Tuning a nanobody against a Tannerella ATP synthase subunit

The target was an ATP synthase F1 delta/epsilon subunit N-terminal domain-containing protein from Tannerella, possibly just one domain of it: MLKIRMISPSGIVYQGECSRIVFPGEVGRFEVLPKHAPIISSLVEGEIECYVASGGEARRIAIRSGFVEVKADRITACVEI

The starting binder was a nanobody of 122 residues: QVQLVESGGGSVQPGGSLRLSCVVSGYYDSIALVGWFRQVPGKGLEWVSGIFRETGNTYYADSVKGRFTISQDNAKNTVYLQMNSLKPEDTAMYYCAALAPDDETGDDKLYWGKGTQVTVSS

Co-folded model of the target and the binder:
């Protein structure tokens, strides 16, 4: 499971676990699964899709911009909404 | 609890430089991320730059890449934003913020400074 913390200037947007998560990156949407290599990316306007359960609906979070660090199955996303 | 104090703002001509400082008091070692935000009057907050304390990884908004440099001095519990080649559109109130655990709940919380004004005009 991935551990995610997603913050905005107004506070914590989401904090929890997910099986996979999709980010709106500068060059396109990209997916993060458990054991993903370390990465840092800027985020553009779009939706972050967080899938808690396999085959379930995504929690969708609309953002205007942001950036994300992925390391050792921990994800810190700093976003503007 | 974590407290942040910004300094280093002021007035400068276009093309000038300023160095902002964010001094962190409290539980510095518990901080995951320190970031700089800015607010242009009439607009919401926008990311300027961030630094992940443990890894040293940095990030910059496209509008400041190549001009601004974020750095940290963990011996002084301080994060810096070196701002070079300043433009009038950089005029804003600049805030530092830190991601760290809440003393009461243990969940992560974003702590904010009071801000420091940067004005770039001729």
């Amino acid at each position: 499971m991935l551990k995610i913390r997603m913050i905005s200037p107004s506070g914590i947007v989401y904090q929890g676990e997910c099986s996979r998560i999709v980010f709106p990156g500068e060059v396109g949407r990209f997916e993060v699964l458990p054991k993903h290599a370390p990465i840092i990316s800027s985020l553009v306007e779009g939706e972050i899709e967080c899938y808690v359960a396999s085959g379930g609906e995504a929690r969708r979070i609309a953002i205007r911009s942001g950036f994300v660090e992925v390391k050792a199955d921990r994800i810190t996303a700093c976003v503007e909404i | 609890q974590v407290q942040l104090v910004e300094s280093g703002g002021g007035s400068v001509q276009p093309g000038g430089s300023l160095r902002l400082s964010c001094v962190v008091s409290g539980y510095y070692d518990s901080i995951a991320l320190v970031g700089w935000f800015r607010q242009v009057p009439g607009k919401g907050l926008e990311w300027v730059s961030g630094i992940f304390r443990e890894t040293g990884n940095t990030y910059y908004a496209d509008s400041v890449k190549g001009r601004f440099t974020i750095s940290q001095d963990n011996a002084k519990n301080t994060v810096y934003l070196q701002m070079n080649s300043l433009k009038p559109e950089d005029t804003a109130m600049y805030y530092c913020a830190a991601l760290a655990p809440d003393d009461e709940t243990g969940d992560d919380k974003l702590y904010w400074g009071k801000g420091t004004q940067v004005t770039v005009s001729s």

The site lay mostly on the target's strands, with hydrophobic residues such as Ile7, Ile40, Phe67 and Cys78, the charged Arg5 and Glu69, and a loop carrying Pro9. The nanobody met it with CDR2, CDR3 and part of its framework. Numbering runs sequentially along each chain and follows no antibody scheme.

Every structure and every change in binding here was computed, not measured. Each mutant was made from the best design so far, the current lead, and compared with it.

The first mutant combined Asn57 to Tyr and Tyr59 to Thr in CDR2. Asn57 had touched the target's Ile40 and hydrogen-bonded to its Glu69, while Tyr59 had rested on its Phe67. Relative to the starting design, the pair was predicted to bind worse. No reliable pose emerged. Losing either the hydrogen bond or the ring could have been responsible.

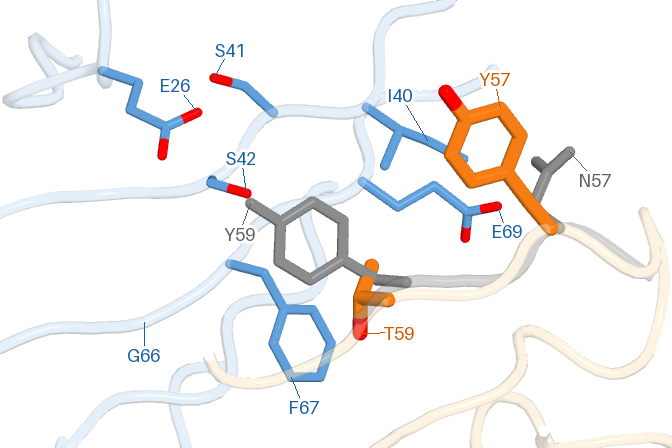
Asn57 to Tyr and Tyr59 to Thr near the target's Ile40, Phe67 and Glu69, with old side chains gray, new ones orange and target residues blue. Here and below, any dashes link polar atoms that lie close in one sampled model; the discussion ignores those that don't recur across predictions.

Next came Phe52 to Tyr, at a CDR2 ring that lay against the target's Phe67, Glu69 and Thr76. This mutant was expected to bind less avidly than the current lead. Its placement was uncertain, but the added hydroxyl may have lacked room.

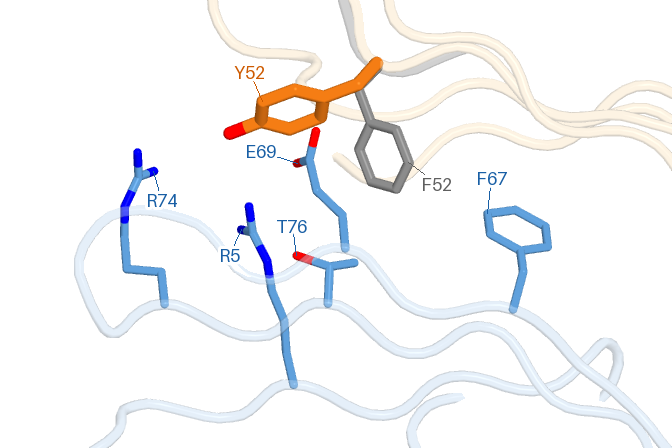
Phe52 to Tyr, laid onto the earlier pose, with the target's Phe67, Glu69 and Thr76.

Asp108 to Met replaced a CDR3 residue that formed a salt bridge with the target's Arg5. The mutation weakened predicted affinity and left no dependable pose. Methionine is uncharged, so the missing salt bridge was the likely cause.

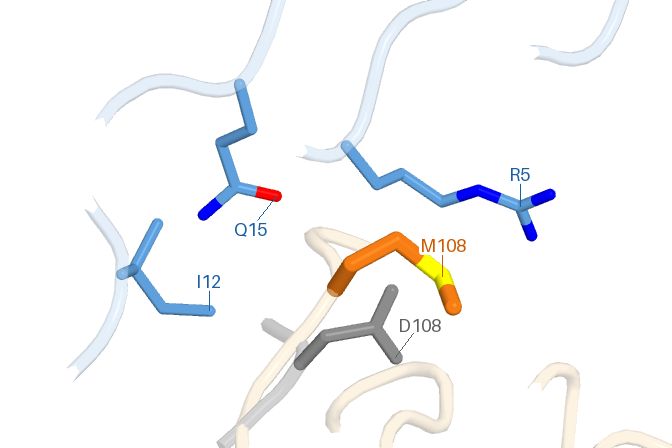
Asp108 to Met beside the target's Arg5, Ile12 and Gln15.

Asp108 to Tyr put a ring in place of the same Arg5 partner. This variant was modelled as binding far less strongly than the current lead, and its position was unresolved. Aromatic rings can stack on arginine, but here that apparently could not replace a negative charge.

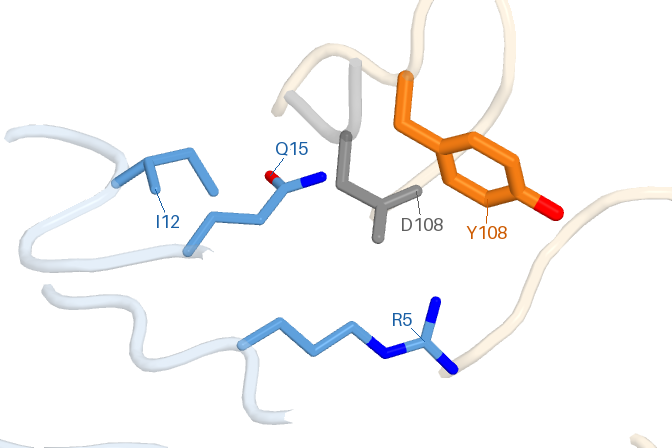
Asp108 to Tyr, laid onto the earlier pose, with the target's Arg5, Ile12 and Gln15.

Asp108 to Trp was then paired with Leu110 to Tyr, changing both the Arg5 partner and a CDR3 leucine that touched the target's Ile7. Relative to the current lead, the pair was predicted to bind far worse. There was no trustworthy pose. Losing the charge again could have been enough, so this said little about position 110.

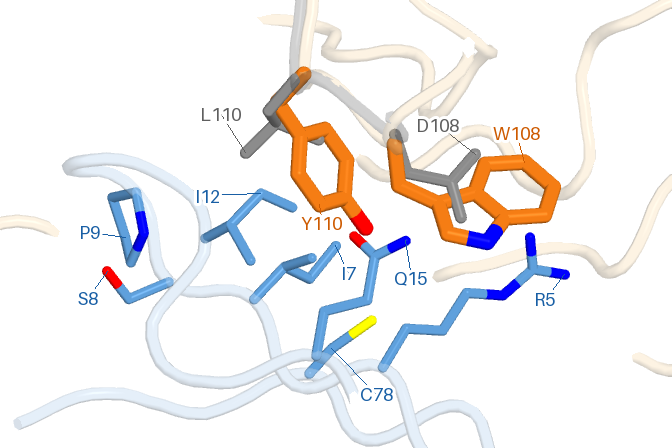
Asp108 to Trp and Leu110 to Tyr, laid onto the earlier pose, with the target's Arg5, Ile7 and Pro9.

Another mutant joined Ala32 to Gly in CDR1 with Asn57 to Arg. Ala32 had only grazed the target's Arg5, and Asn57 had met its Ile40 and Glu69. The mutant was expected to bind less avidly than the current lead and could not be placed with confidence. Arginine might have been too long to pair with Glu69, or glycine might have loosened CDR1.

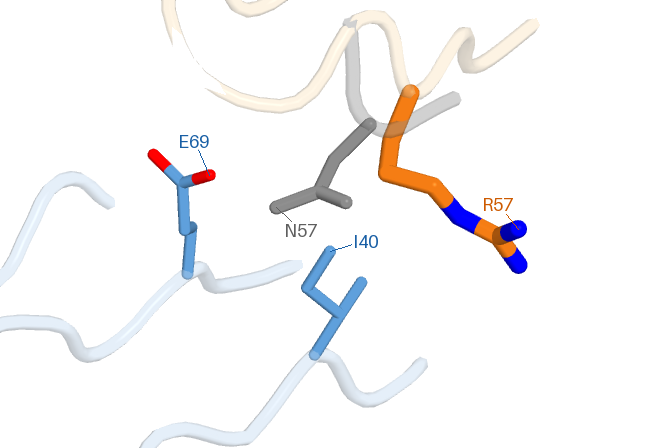
Asn57 to Arg near the target's Ile40 and Glu69.

Tyr59 to Phe removed the hydroxyl from the ring resting on the target's Phe67. This improved predicted affinity, and the mutant became the current lead. Phe59 kept Phe67 and also reached the target's Cys78, while the binder's Leu110 picked up the target's Gly11. A fully nonpolar ring probably settled better on this hydrophobic patch.

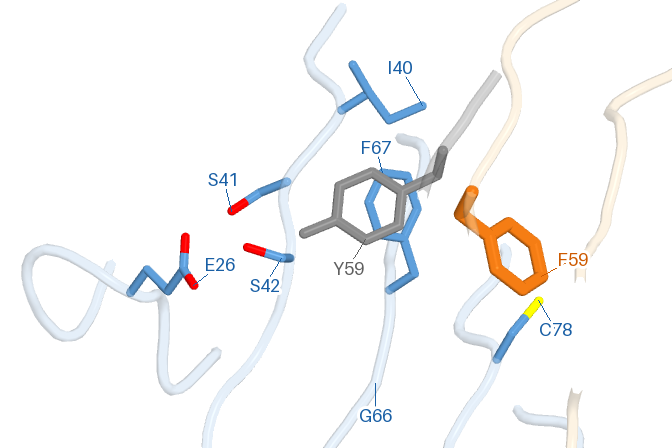
Tyr59 to Phe with the target's Ile40, Phe67 and Cys78.

Leu99 to Phe and Asp102 to Asn came together in CDR3. Leu99 had packed against the target's Arg5 and Ile7, whereas Asp102 had no lasting contact. The variant was computed to bind more strongly than the current lead, and both mutations were carried forward. Phe99 added the target's Ile12, and Asn102 brushed Arg5. Nearby, the binder's Pro101 packed against Arg5, its Asp103 formed a salt bridge with that arginine, and its Gly106 backbone hydrogen-bonded to the target's Gln15. The whole loop seemed better seated, though neither mutation could be credited alone.

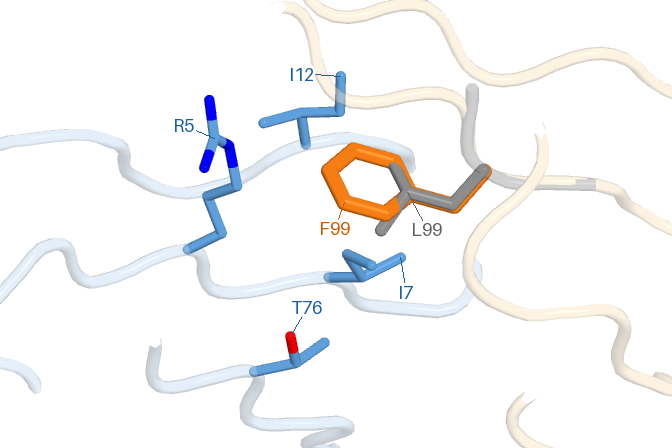
Leu99 to Phe with the target's Arg5, Ile7, Ile12 and Thr76.

Phe52 to Ile changed the ring that now lay on the target's Glu69 and Thr76. Relative to the current lead, this mutant was predicted to bind far worse. No firm pose was found, but a smaller, branched side chain may have failed to cover the same surface.

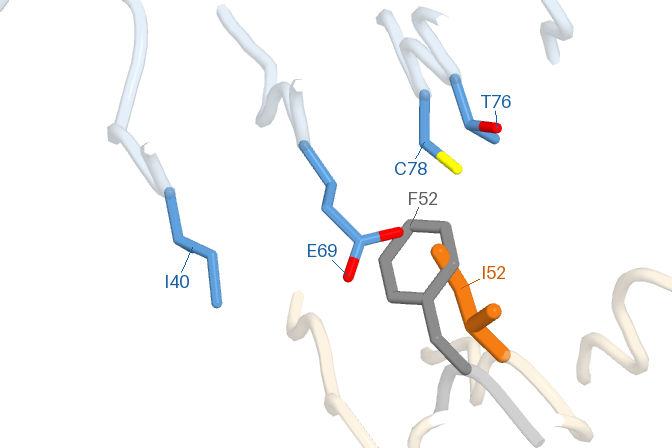
Phe52 to Ile near the target's Ile40, Glu69 and Thr76.

Phe99 to Trp enlarged the residue touching the target's Arg5, Ile7 and Ile12. The mutant was expected to bind less avidly than the current lead. Trp99 traded Ile12 for Thr76, and the binder's Leu110 lost both Ile7 and Ile12, suggesting that the bigger ring disturbed its neighbor.

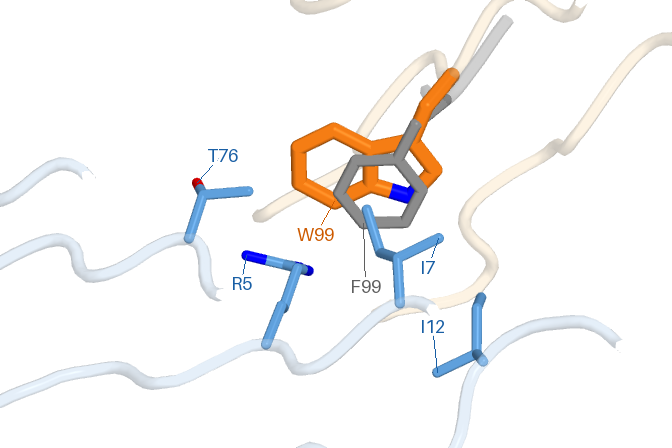
Phe99 to Trp with the target's Arg5, Ile7, Ile12 and Thr76.

Phe59 to Leu was combined with Asn102 back to Asp. Phe59 had covered the target's Phe67 and Cys78, and Asn102 had just reached its Arg5. The pair greatly weakened predicted affinity. Leu59 exchanged Cys78 for Ile40, while Asp102 still only brushed Arg5. The binder's Trp47 gained Phe67 but lost Pro9 and its hydrogen bond to the target's Val79 backbone, and Leu110 lost Ile7. The nanobody seemed to have shifted, and either mutation could have contributed.

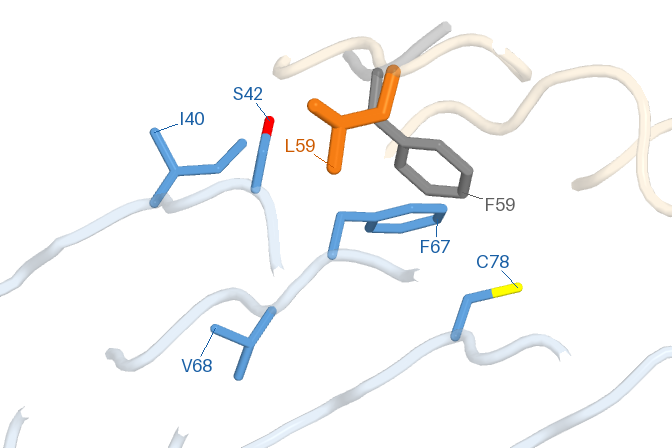
Phe59 to Leu with the target's Ile40, Phe67 and Cys78.

Leu110 to Trp altered a residue by then touching the target's Ile7, Gly11 and Ile12. This variant was modelled as binding less strongly than the current lead. Trp110 kept Ile7 and hydrogen-bonded to the target's Ser8 backbone, but gave up Gly11 and Ile12. The binder's Phe52 gained Ile40, while its Trp47 lost Ile7 and its Gly106 lost Gln15. The double ring was perhaps too wide to fit without moving its surroundings.

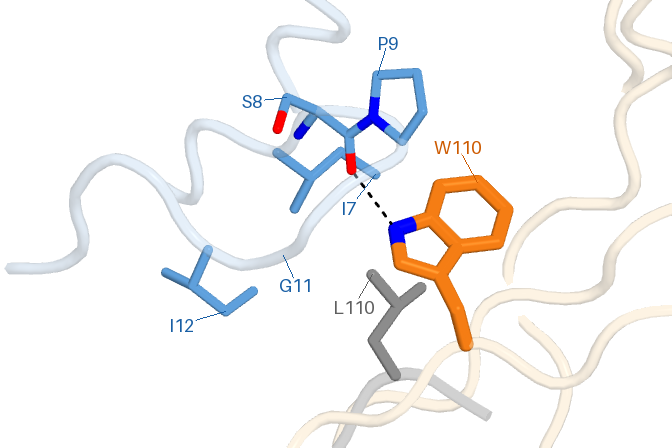
Leu110 to Trp with the target's Ile7, Ser8, Gly11 and Ile12.

Phe52 to Asp came with Phe99 back to Leu, removing one ring from the target's Glu69 and Thr76 and another from its Arg5, Ile7 and Ile12. Relative to the current lead, the pair was predicted to bind far worse, and no convincing pose remained. An aspartate beside Glu69 might have been repelled, though the two mutations could not be separated.

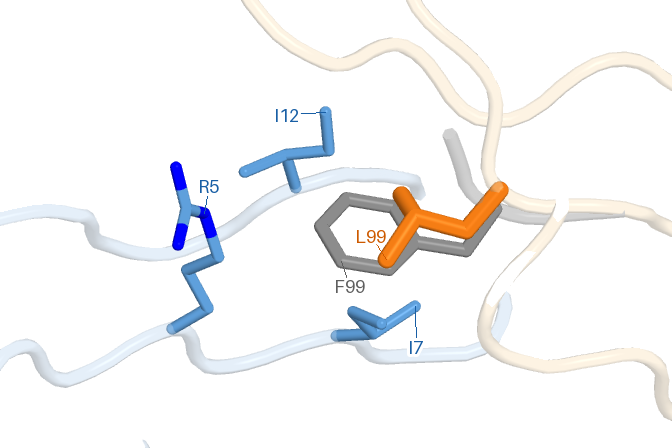
Phe99 to Leu, laid onto the earlier pose, with the target's Arg5, Ile7 and Ile12.

Phe59 to Ile revisited the contact with the target's Phe67 and Cys78. The mutant was expected to bind about as well as the current lead, which stayed in place. Ile59 kept Phe67 and swapped Cys78 for Ile40, Ser41 and Ser42. The binder's Trp47 lost Ile7, Pro9 and Cys78 but gained Gly66, while its Leu33 reached Phe67 and its Phe37 reached Cys78. Gains and losses apparently balanced, so a ring was not essential here.

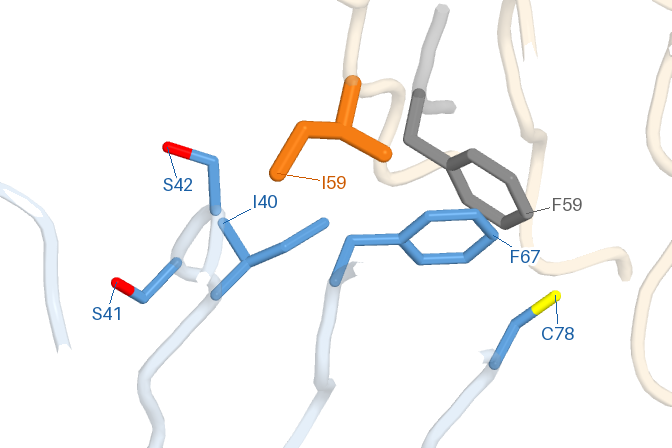
Phe59 to Ile with the target's Ile40, Ser41, Ser42, Phe67 and Cys78.

Leu110 to Tyr was tried alone, replacing the leucine on the target's Ile7, Gly11 and Ile12. It improved predicted affinity and was carried forward. Tyr110 kept those contacts, added Pro9, and hydrogen-bonded to the target's backbone at Ser8 and Pro9. The binder's Trp47, Phe52 and Phe99 also gained Ser8, Ile40 and Thr76, respectively. Unlike tryptophan, tyrosine seemed to reach the backbone without sacrificing packing. Its earlier showing had probably reflected the accompanying loss of Asp108.

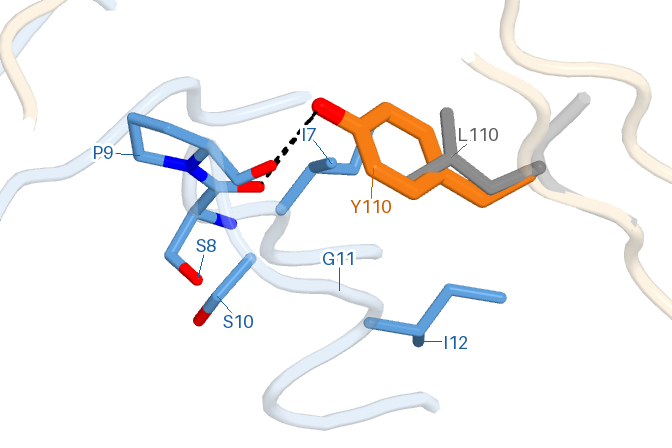
Leu110 to Tyr with the target's Ile7, Ser8, Pro9, Gly11 and Ile12.

Phe52 to Tyr was repeated in this new background, where the ring touched the target's Ile40, Glu69 and Thr76. The variant was computed to bind far less strongly than the current lead. With no reliable pose, crowding by the hydroxyl remained only a guess.

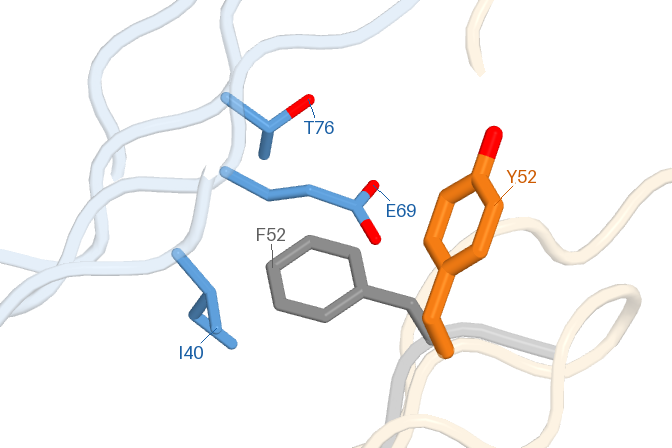
Phe52 to Tyr, laid onto the earlier pose, with the target's Ile40, Glu69 and Thr76.

The best design carried Tyr59 to Phe, Leu99 to Phe, Asp102 to Asn and Leu110 to Tyr. It had a confidently modelled interface and was predicted to bind far better than the start.

Its sequence was: QVQLVESGGGSVQPGGSLRLSCVVSGYYDSIALVGWFRQVPGKGLEWVSGIFRETGNTFYADSVKGRFTISQDNAKNTVYLQMNSLKPEDTAMYYCAAFAPNDETGDDKYYWGKGTQVTVSS

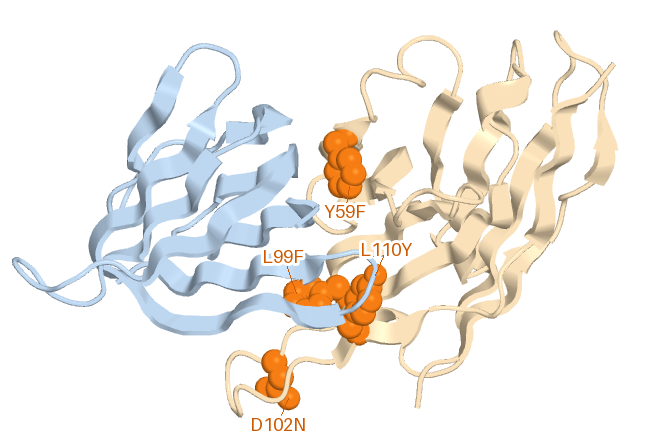
The final complex, with the target pale blue, the binder pale orange and the side chains that differ from the start as orange spheres.

For this target, the predictions favored well-fitted hydrophobic packing with a few specific polar partners. In CDR2, that meant Phe at 52 and a nonpolar Phe or Ile at 59 against the target's Phe67. Thr55 and Asn57 hydrogen-bonded to the target's Glu69, although neither was tested alone. In CDR3, the predictions favored a negative charge at 108 for the target's Arg5, Phe at 99 (tested alongside Asn102) over its Ile7 and Ile12, and Tyr at 110 to both pack and bond to the backbone around its Pro9. The unmutated framework residues Phe37, Leu45 and Trp47 also gathered around Pro9. The changes to avoid, by these predictions, were replacing Phe52, even with Tyr, removing the charge at 108, and putting Trp at 99 or 110.